Fitting a minibinder to a helix and loop of 7,8-dihydroneopterin aldolase

How does a small protein grip a surface where oily and charged groups lie side by side? This site on 7,8-dihydroneopterin aldolase offers a helix bearing phenylalanine and leucine beside glutamates, a proline-rich loop, and nearby arginines. Covering nonpolar surface is generally favorable, but stripping water from a charge or an unpaired backbone group costs energy.

The target sequence is: MTATYTITLKNCAFFARHGVLDEEEFLGQRFFVDAELVVDQGTALAEDCIDDTVHYGIAFAEIERIVTGRRRYLIEALALEVAKTLCARFRQIRKAKVSIRKPNAPVPGILDYVEVTVEHVAE

The starting minibinder is: GRLLLVHEGEIETESGNEYSLAVEFLLDEDDDDEFHVSGIYDRATGEYVVFPQADYYPIYLFVRAAQEAFDEEYRRANQ

Here is the predicted structure of the unmutated complex.
């Protein structure tokens, strides 16, 4: 029976223009992404075979493509797209939990960041 | 090619906050028709600047003025 393991891409940093304000689109800001991927172990660990595991370099590239691609108004929508895309790209992923942090979110006061988290279970 | 320019300056907003900024602008001459902001840094710390909602518009005006000046100069110098 196949156990699972977790791959975490932590605090992936990007510059992008997501948000509803025109000023956000013009100025841009940093976004930070966590992706926690629950992966079916298969034979990858027992046989030390890279073909059977999720290649985290490729996973990073998928996150980068989405986050630095077209502007989204809602980072919730962005996070969901990342989670769904990772599950679709890698059949071994059972579940992807994606968080996006927006340190310069336009709120009336001071905070460290706004964070949204979505979880997508592979079908 | 790609051109990277930096504009530095100081701004005090009506909210009472003071900023010493370095604004990076990028132009990919093959793909872009104007400079785009690629980063805004606090000059004292070197960190990306953060600011409350009320300061978005005045910082936007400051940055937009610099962007327009760089675009104008680029067009004049470029034949």
């Amino acid at each position: 029976m196949t156990a699972t393991y977790t791959i975490t891409l932590k605090n992936c940093a990007f510059f992008a223009r997501h948000g509803v304000l025109d000023e956000e689109e013009f100025l841009g800001q940093r976004f930070f992404v966590d992706a926690e991927l629950v992966v079916d172990q298969g034979t990858a660990l027992a046989e030390d075979c890279i073909d059977d595991t999720v290649h985290y370099g490729i996973a990073f590239a998928e996150i980068e493509r989405i986050v630095t691609g077209r502007r989204r108004y809602l980072i919730e929508a962005l996070a969901l797209e990342v989670a769904k895309t990772l599950c679709a790209r890698f059949r071994q992923i059972r579940k992807a939990k994606v968080s996006i942090r927006k340190p310069n979110a336009p709120v009336p006061g001071i905070l460290d960041y706004v964070e949204v988290t979505v979880e997508h279970v592979a079908e | 090619g790609r051109l990277l320019l930096v504009h530095e300056g100081e701004i005090e907003t009506e909210s009472g906050n003071e900023y010493s900024l370095a604004v990076e602008f990028l132009l990919d001459e093959d793909d872009d028709d104007e400079f785009h902001v690629s980063g805004i840094y606090d000059r004292a710390t070197g960190e990306y600047v953060v600011f409350p909602q009320a300061d978005y518009y005045p910082i936007y005006l400051f940055v937009r003025a610099a962007q327009e000046a760089f675009d104008e100069e680029y067009r004049r110098a470029n034949q």

All structures and binding effects here are computed rather than measured, and they may be mistaken. Each variant is built on the best design so far, called the template, and compared with it. Edits always refer to the binder.

Predicted binding affinity following V37P+G39A+Y48L turns out lower. Binder Pro37 keeps valine's backbone hydrogen bond to target Arg17 but loses target Leu27. Binder Tyr48 lies against target Phe15 and Arg30, whereas leucine reaches only the arginine, and binder position 39 merely grazes target Phe15 either way. Binder Ile40 and Val50 also lose their contacts, so thinner packing probably explains the decline.

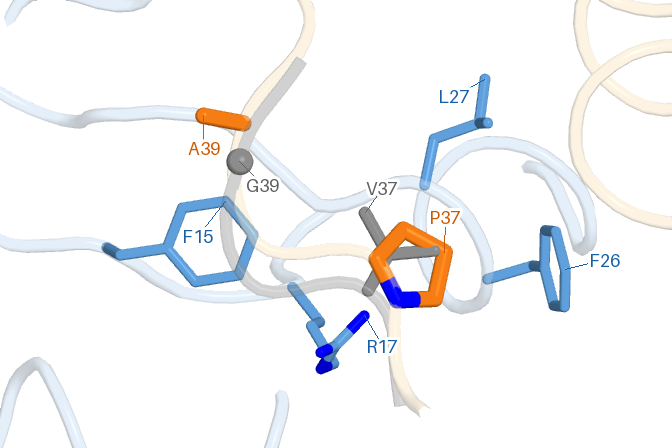
V37P+G39A near target Phe15, Arg17, Phe26 and Leu27, with old side chains gray, new ones orange and target residues blue. In every panel, a dashed line is a polar contact in that particular model; only those that persist from model to model count as bonds in the text.

For the S38W+Y48D+F51H+Y56N variant, predicted affinity falls sharply, and no reliable bound arrangement emerges. In the template, binder Tyr56 reaches from the first helix to target Glu23, Glu24, Leu27 and Pro106 and hydrogen bonds to target Asn104. Asparagine is probably too short to span that gap, though the simultaneous loss of binder Tyr48 and Phe51 may matter too.

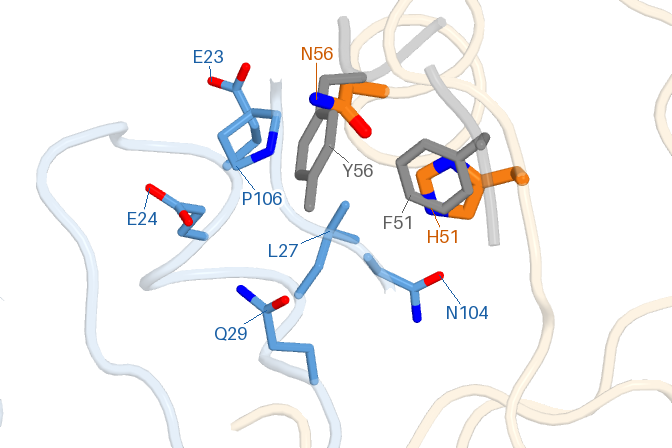
Y56N+F51H beside target Glu23, Glu24, Leu27, Asn104 and Pro106.

Engagement of the target by the E14P+Q53F+Y56F+Q67N variant is predicted to intensify. Binder Phe53 gives up a backbone hydrogen bond with target Val107 but adds target Leu21 and Pro108 to its packing. Binder Phe56 loses tyrosine's hydrogen bonds and shifts from target Glu24 and Leu27 toward Leu21 and Ala105, while binder Phe51 and Ile59 pick up target Leu27. Binder Asn67 still meets target Phe26, and binder Pro14 has no lasting contact. Broader nonpolar burial plausibly outweighs the lost bonds. All four edits enter the template.

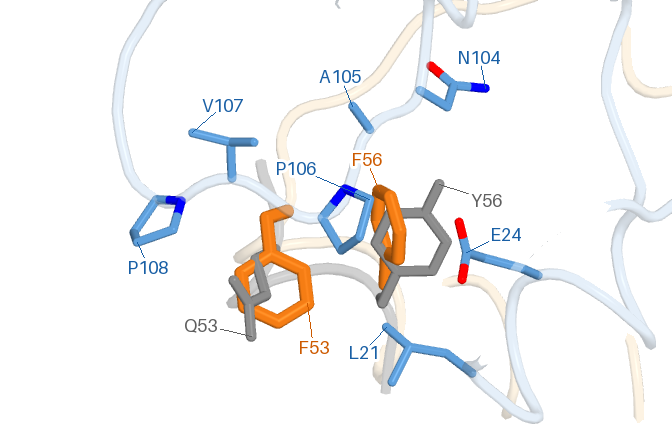
Y56F+Q53F with target Leu21, Glu24 and the stretch from Asn104 to Pro108.

Once F51Y+F56W+Y57F is introduced, the modelled interaction weakens. Binder Tyr51, in the loop before the helix, holds target Asn104 but lets go of Leu27. Binder Trp56 keeps phenylalanine's partners and adds target Glu24, and binder position 57 still only brushes target Glu23. The lost leucine contact may contribute, but these small changes do not clearly explain the result.

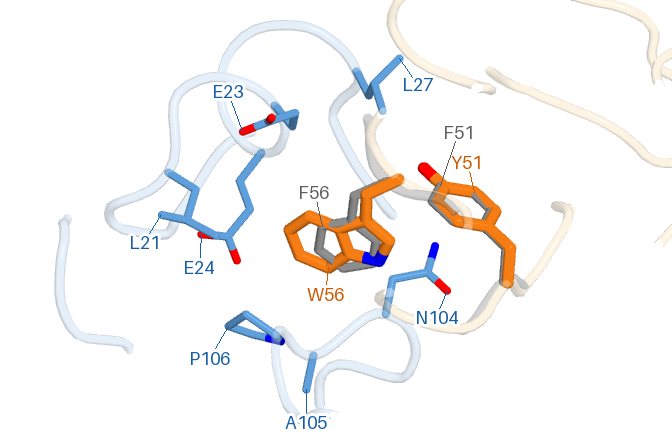
F56W+F51Y among target Leu21, Glu23, Glu24, Leu27 and Asn104.

Against the target, the V50Y+F51Y+F56G+Y57Q variant is predicted to perform far worse than the template, with no dependable placement. Glycine removes the binder ring that sat among target Leu21, Glu23 and Asn104 to Pro106. It likely leaves a cavity and loosens the binder's helix, although the other edits cloud the attribution.

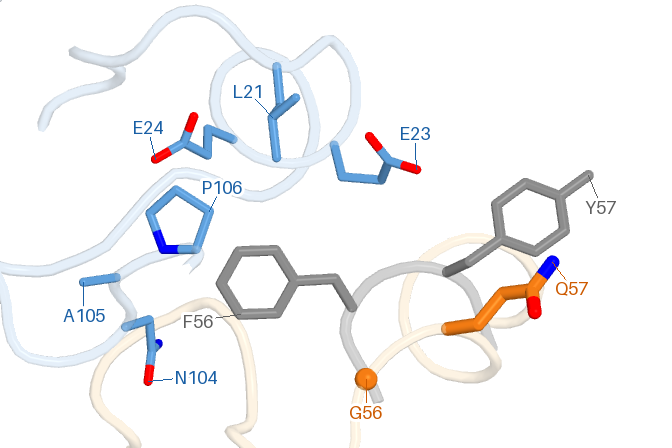
F56G+Y57Q laid onto the template's pose, near target Leu21, Glu23, Asn104 and Pro106.

Where Y48I+V49I+Y60N is made, the binder's predicted affinity slips. Binder Ile48 keeps target Arg30 but loses Phe15, and binder Asn60 keeps target Glu23 but loses Phe26. In each case a tyrosine ring leaves a target phenylalanine. A new backbone hydrogen bond from binder Ile49 to target Asn104 apparently cannot repay that aromatic packing.

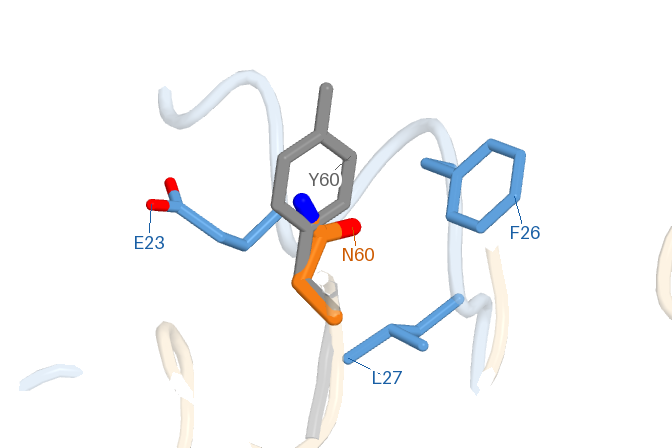
Y60N next to target Glu23, Phe26 and Leu27.

Computed affinity following V37A+I40R+F53I turns out much lower, and the binding geometry is uncertain. In the template, binder Val37 and Ile40 on the third strand cover target Leu27. Alanine would shrink that cover, and arginine would bring charge to an oily spot. Isoleucine at binder position 53 may also fit the target's proline-rich loop less well than a flat ring.

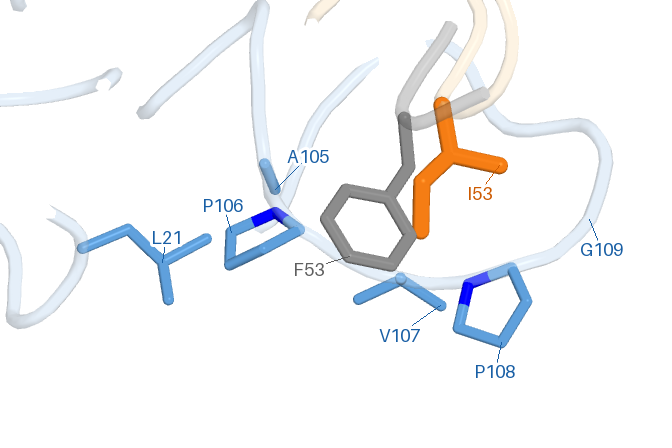
F53I superimposed on the template's pose, with target Leu21 and Ala105 to Gly109.

For the G39V+F56T+Y60V+R64L variant, expected affinity relative to the template drops steeply, leaving no trustworthy complex to inspect. Binder Phe56, Tyr60 and Arg64 occupy successive helical turns, the latter two resting on target Phe26. Threonine and valine are short and branch close to the backbone, so they probably cost both reach and helix stability.

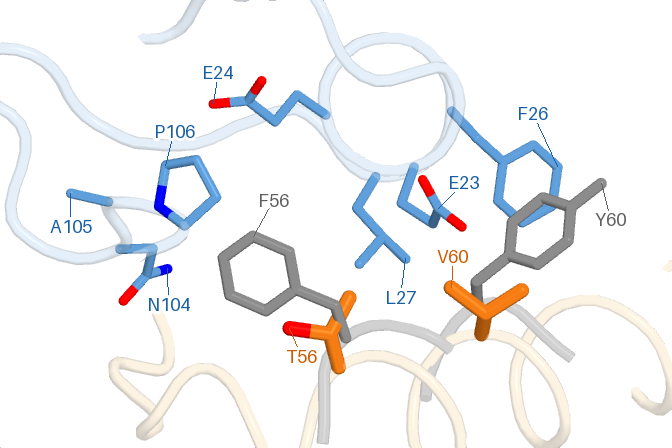
F56T+Y60V facing target Glu23, Phe26, Leu27, Asn104 and Pro106.

Engagement by the V37I+F56N+R64Q+N67E variant is predicted to wane greatly, and the binder finds no settled position. Asparagine puts a small amide where binder Phe56 covered target Leu21 and Pro106, while binder Glu67 would place a charge beside target Phe26, on an already acidic helix. Either could be costly.

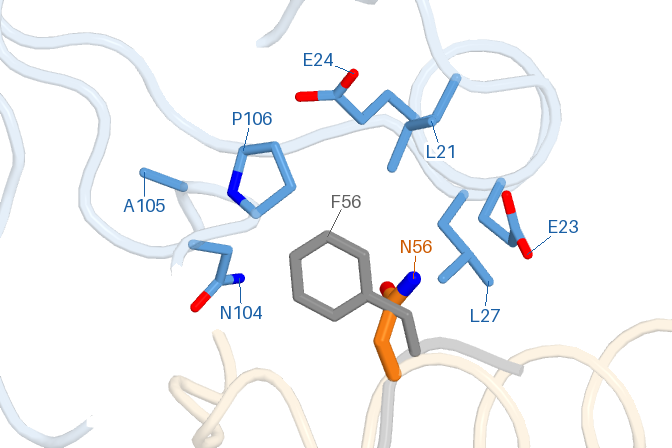
F56N amid target Leu21, Glu23, Asn104, Ala105 and Pro106.

Once V37E+Y48N+F51N+F53W is introduced, the computed interaction weakens severely, and its contacts cannot be assigned. Binder Val37, Tyr48 and Phe51, which together covered target Phe15, Phe26 and Leu27, all become strongly polar. That could suffice to explain the loss, so little can be concluded about tryptophan at binder position 53.

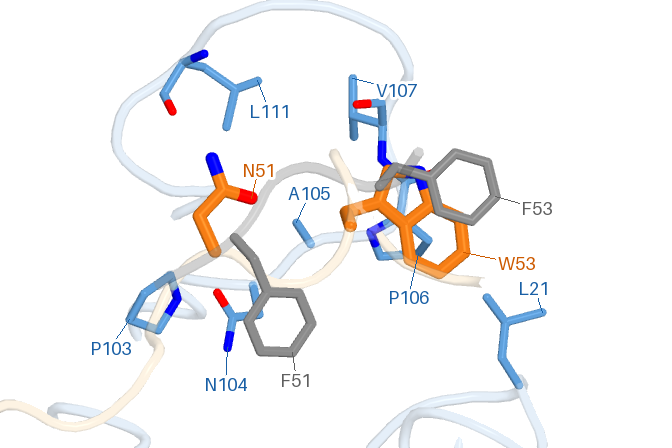
F53W+F51N placed on the template's pose, by target Leu21 and Pro103 to Val107.

The V37I+F51L+F53I variant is expected to perform far worse than the template, and it yields no convincing docked structure. Every edit keeps a nonpolar side chain, yet the binder loses the rings that lay on target Leu27 and Asn104 and on target Leu21 and Pro106 to Pro108. This suggests that shape matters as well as oiliness.

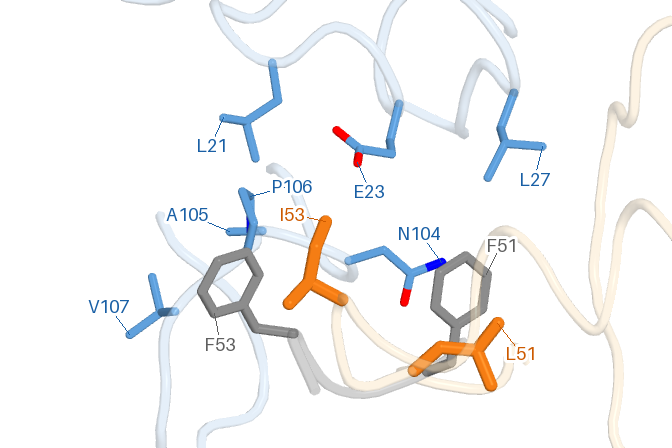
F53I+F51L alongside target Leu21, Leu27, Asn104, Pro106 and Val107.

Where S38R+F53N+I59K+R64Q is made, predicted affinity slips a long way, with no well-defined binding mode. Binder Asn53 offers little nonpolar surface to the target prolines that phenylalanine covered, and binder Lys59 puts a charge where isoleucine met target Leu27. Both plausibly make those patches harder to bury.

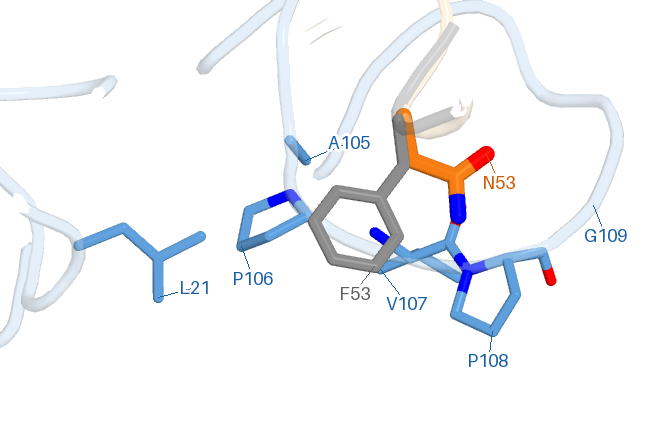
F53N overlaid on the template's pose, with target Leu21, Pro106, Val107 and Pro108.

Predicted binding affinity following F53L+F56W+N67Q turns out higher. Binder Leu53 releases target Leu21 and Pro108 but keeps Pro106 and Val107, and the backbone hydrogen bond with Val107 returns. Binder Trp56 trades target Leu21 and Ala105 for Glu24 and Leu27 while retaining Glu23, Asn104 and Pro106. Binder Tyr57 settles against target Glu23, binder Phe51 and Ile59 come away from target Leu27, and binder Gln67 stays on target Phe26.

Tryptophan's broad ring system seems suited to bridging the target's helix and loop. Because F56W also appeared in a variant predicted to be weaker, any benefit may depend on its neighbors, perhaps the smaller leucine. These three edits are carried into the template.

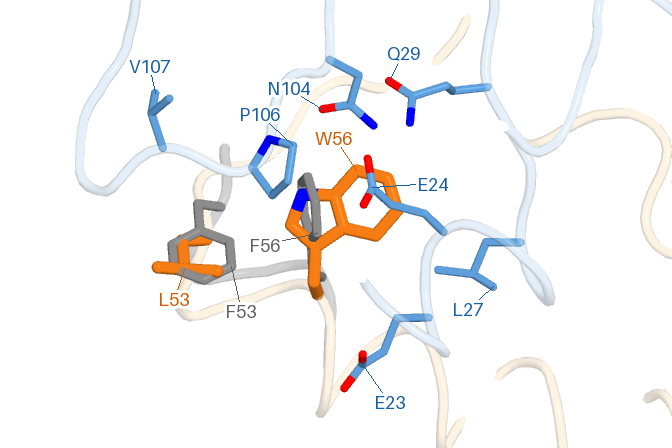
F56W+F53L with target Glu23, Glu24, Leu27, Asn104, Pro106 and Val107.

For the V37A+V50K+F51R+Q67F variant, modelled affinity falls far below the template's, and no credible placement remains. Binder Val50 and Phe51 lay against target Asn104, with a backbone hydrogen bond from the latter. Adjacent positive charges may unsettle this binder loop, while alanine would trim binder Val37's contact with target Leu27.

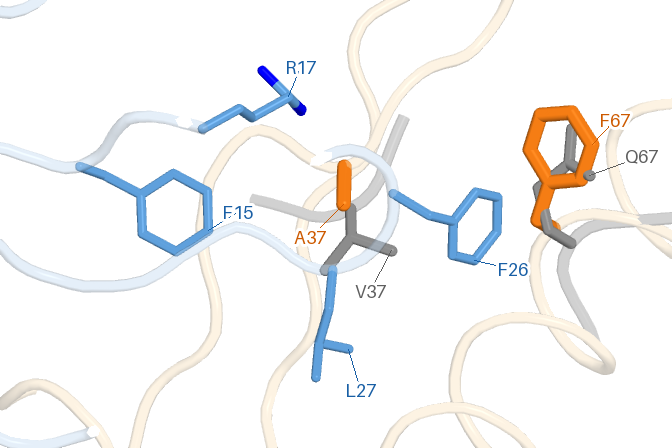
V37A+Q67F near target Phe15, Arg17, Phe26 and Leu27.

Predicted engagement by the Y48K+F51Q+W56L+Q67W variant wanes markedly. Binder Leu56 touches only target Glu23, so the bridge to the target loop is gone. Binder Lys48 loses target Phe15 and brings a like charge close to target Arg30. Binder Trp67 stays on target Phe26, and binder Gln51 and Val49 add hydrogen bonds to target Asn104, apparently without making up the deficit.

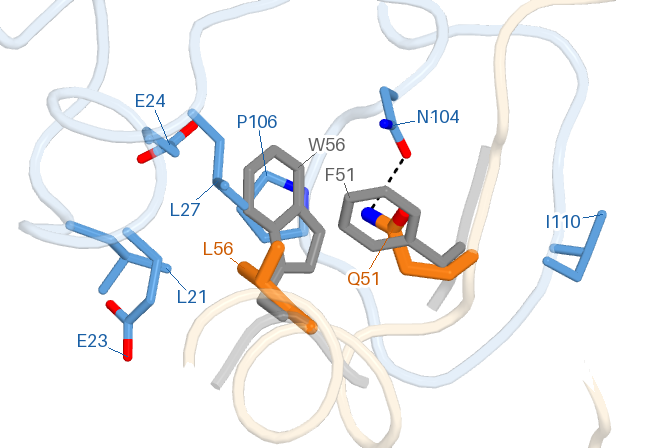
W56L+F51Q beside target Glu23, Glu24, Leu27, Asn104 and Pro106.

Once L53F+Y57R+R64K is introduced, the interaction is predicted to weaken. Binder Arg57 forms a salt bridge with target Glu23, binder Lys64 keeps target Phe26, and binder Trp56 gains target Gln29 and a hydrogen bond to the Asn104 backbone. Binder Phe53 reaches target Pro108 but again forfeits the backbone bond with Val107. That loss may count, though an earlier improvement tolerated it, and the contacts leave this outcome largely unexplained.

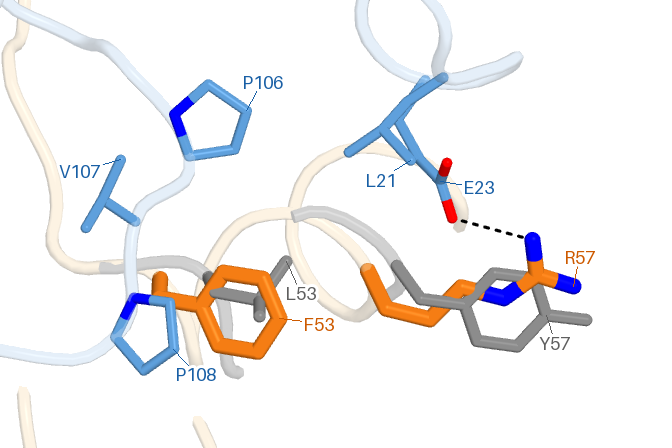
L53F+Y57R with target Leu21, Glu23 and Pro106 to Pro108.

Against the target, the H36R+V50A+W56E+I59N variant is computed to perform much worse than the template, and its position is unresolved. Glutamate replaces the binder's bridging ring with a negative charge that would lie near target Glu23 and Glu24. Repulsion and lost packing are likely, and binder Ala50 would offer less surface to target Asn104.

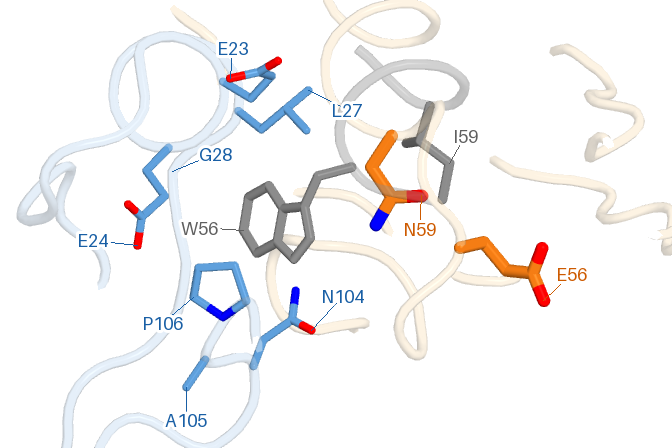
W56E+I59N set onto the template's pose, near target Glu23, Glu24, Leu27 and Asn104.

Where G39A+W56E+Y60F is made, expected affinity drops heavily. Here the contacts can be read: binder Glu56 retains only target Glu23, with the like charges close together. Binder Phe60 keeps target Glu23 and Phe26 but loses Leu27, which binder Ile59 picks up, and binder Ala39 hardly meets target Phe15. The glutamate is the likeliest cause, despite a new backbone bond between binder Val49 and target Asn104.

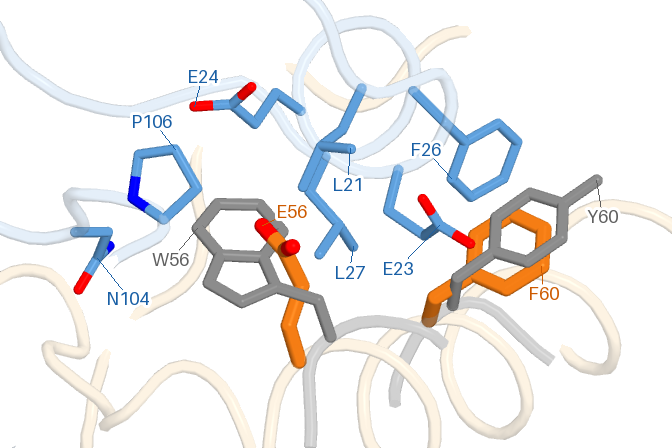
W56E+Y60F facing target Glu23, Glu24, Phe26, Leu27 and Pro106.

Predicted affinity following S38I+V63W+R64I turns out far lower. Binder Val63 fitted against both target Phe26 and Leu27, whereas tryptophan meets only the leucine. Binder Ile64 and Gln67 also lose target Phe26, and binder Ile38 merely skims target Phe15 and Arg17. Although binder Trp56 gains target Gln29, uncovering the target's Phe26 ring probably dominates.

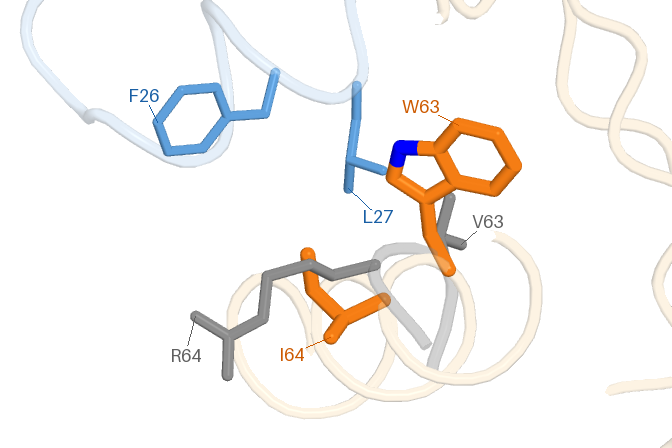
V63W+R64I next to target Phe26 and Leu27.

The best design overall is therefore the template produced by F53L+F56W+N67Q. It differs from the start by E14P+Q53L+Y56W, since binder position 67 has returned to glutamine. It is predicted to bind better than the start, and its interface is modelled with confidence.

Its sequence is: GRLLLVHEGEIETPSGNEYSLAVEFLLDEDDDDEFHVSGIYDRATGEYVVFPLADWYPIYLFVRAAQEAFDEEYRRANQ

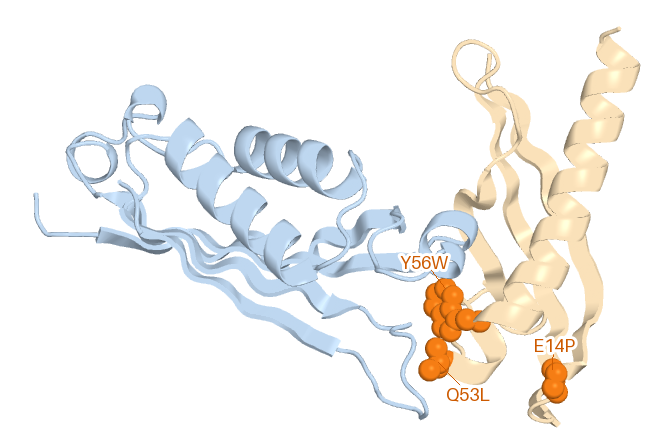
The whole final complex, with the target pale blue, the binder pale orange and side chains that differ from the start as orange spheres.

Because edits always came in groups, preferences at single positions remain inferences. Most consistently, the predictions favor an aromatic ring at binder position 56, spanning from Glu23 on the target helix to Asn104 and Pro106 on the target loop. Tyrosine, phenylalanine and tryptophan all make this bridge, and every variant without a ring there is predicted to be far weaker. The favored pairing is tryptophan with leucine at binder position 53, which rests on target Pro106 and Val107 and permits a backbone hydrogen bond. Phenylalanine also fits at 53, without that bond.

Around this center, the predictions favor enclosing target Phe26 and Leu27 with compact nonpolar side chains at binder positions 37, 40 and 63, the ring of binder Tyr60, and the long side chains of binder Arg64 and Gln67. They also favor keeping binder Tyr48 across target Phe15 and Arg30, binder Val50 and Phe51 against target Asn104, and the backbone bonds to target Arg17 and Asn104. They argue against like charges near target Glu23 or Arg30, small polar or charged replacements for nonpolar contacts, extra bulk at binder position 63, and giving up well-fitted rings for additional hydrogen bonds.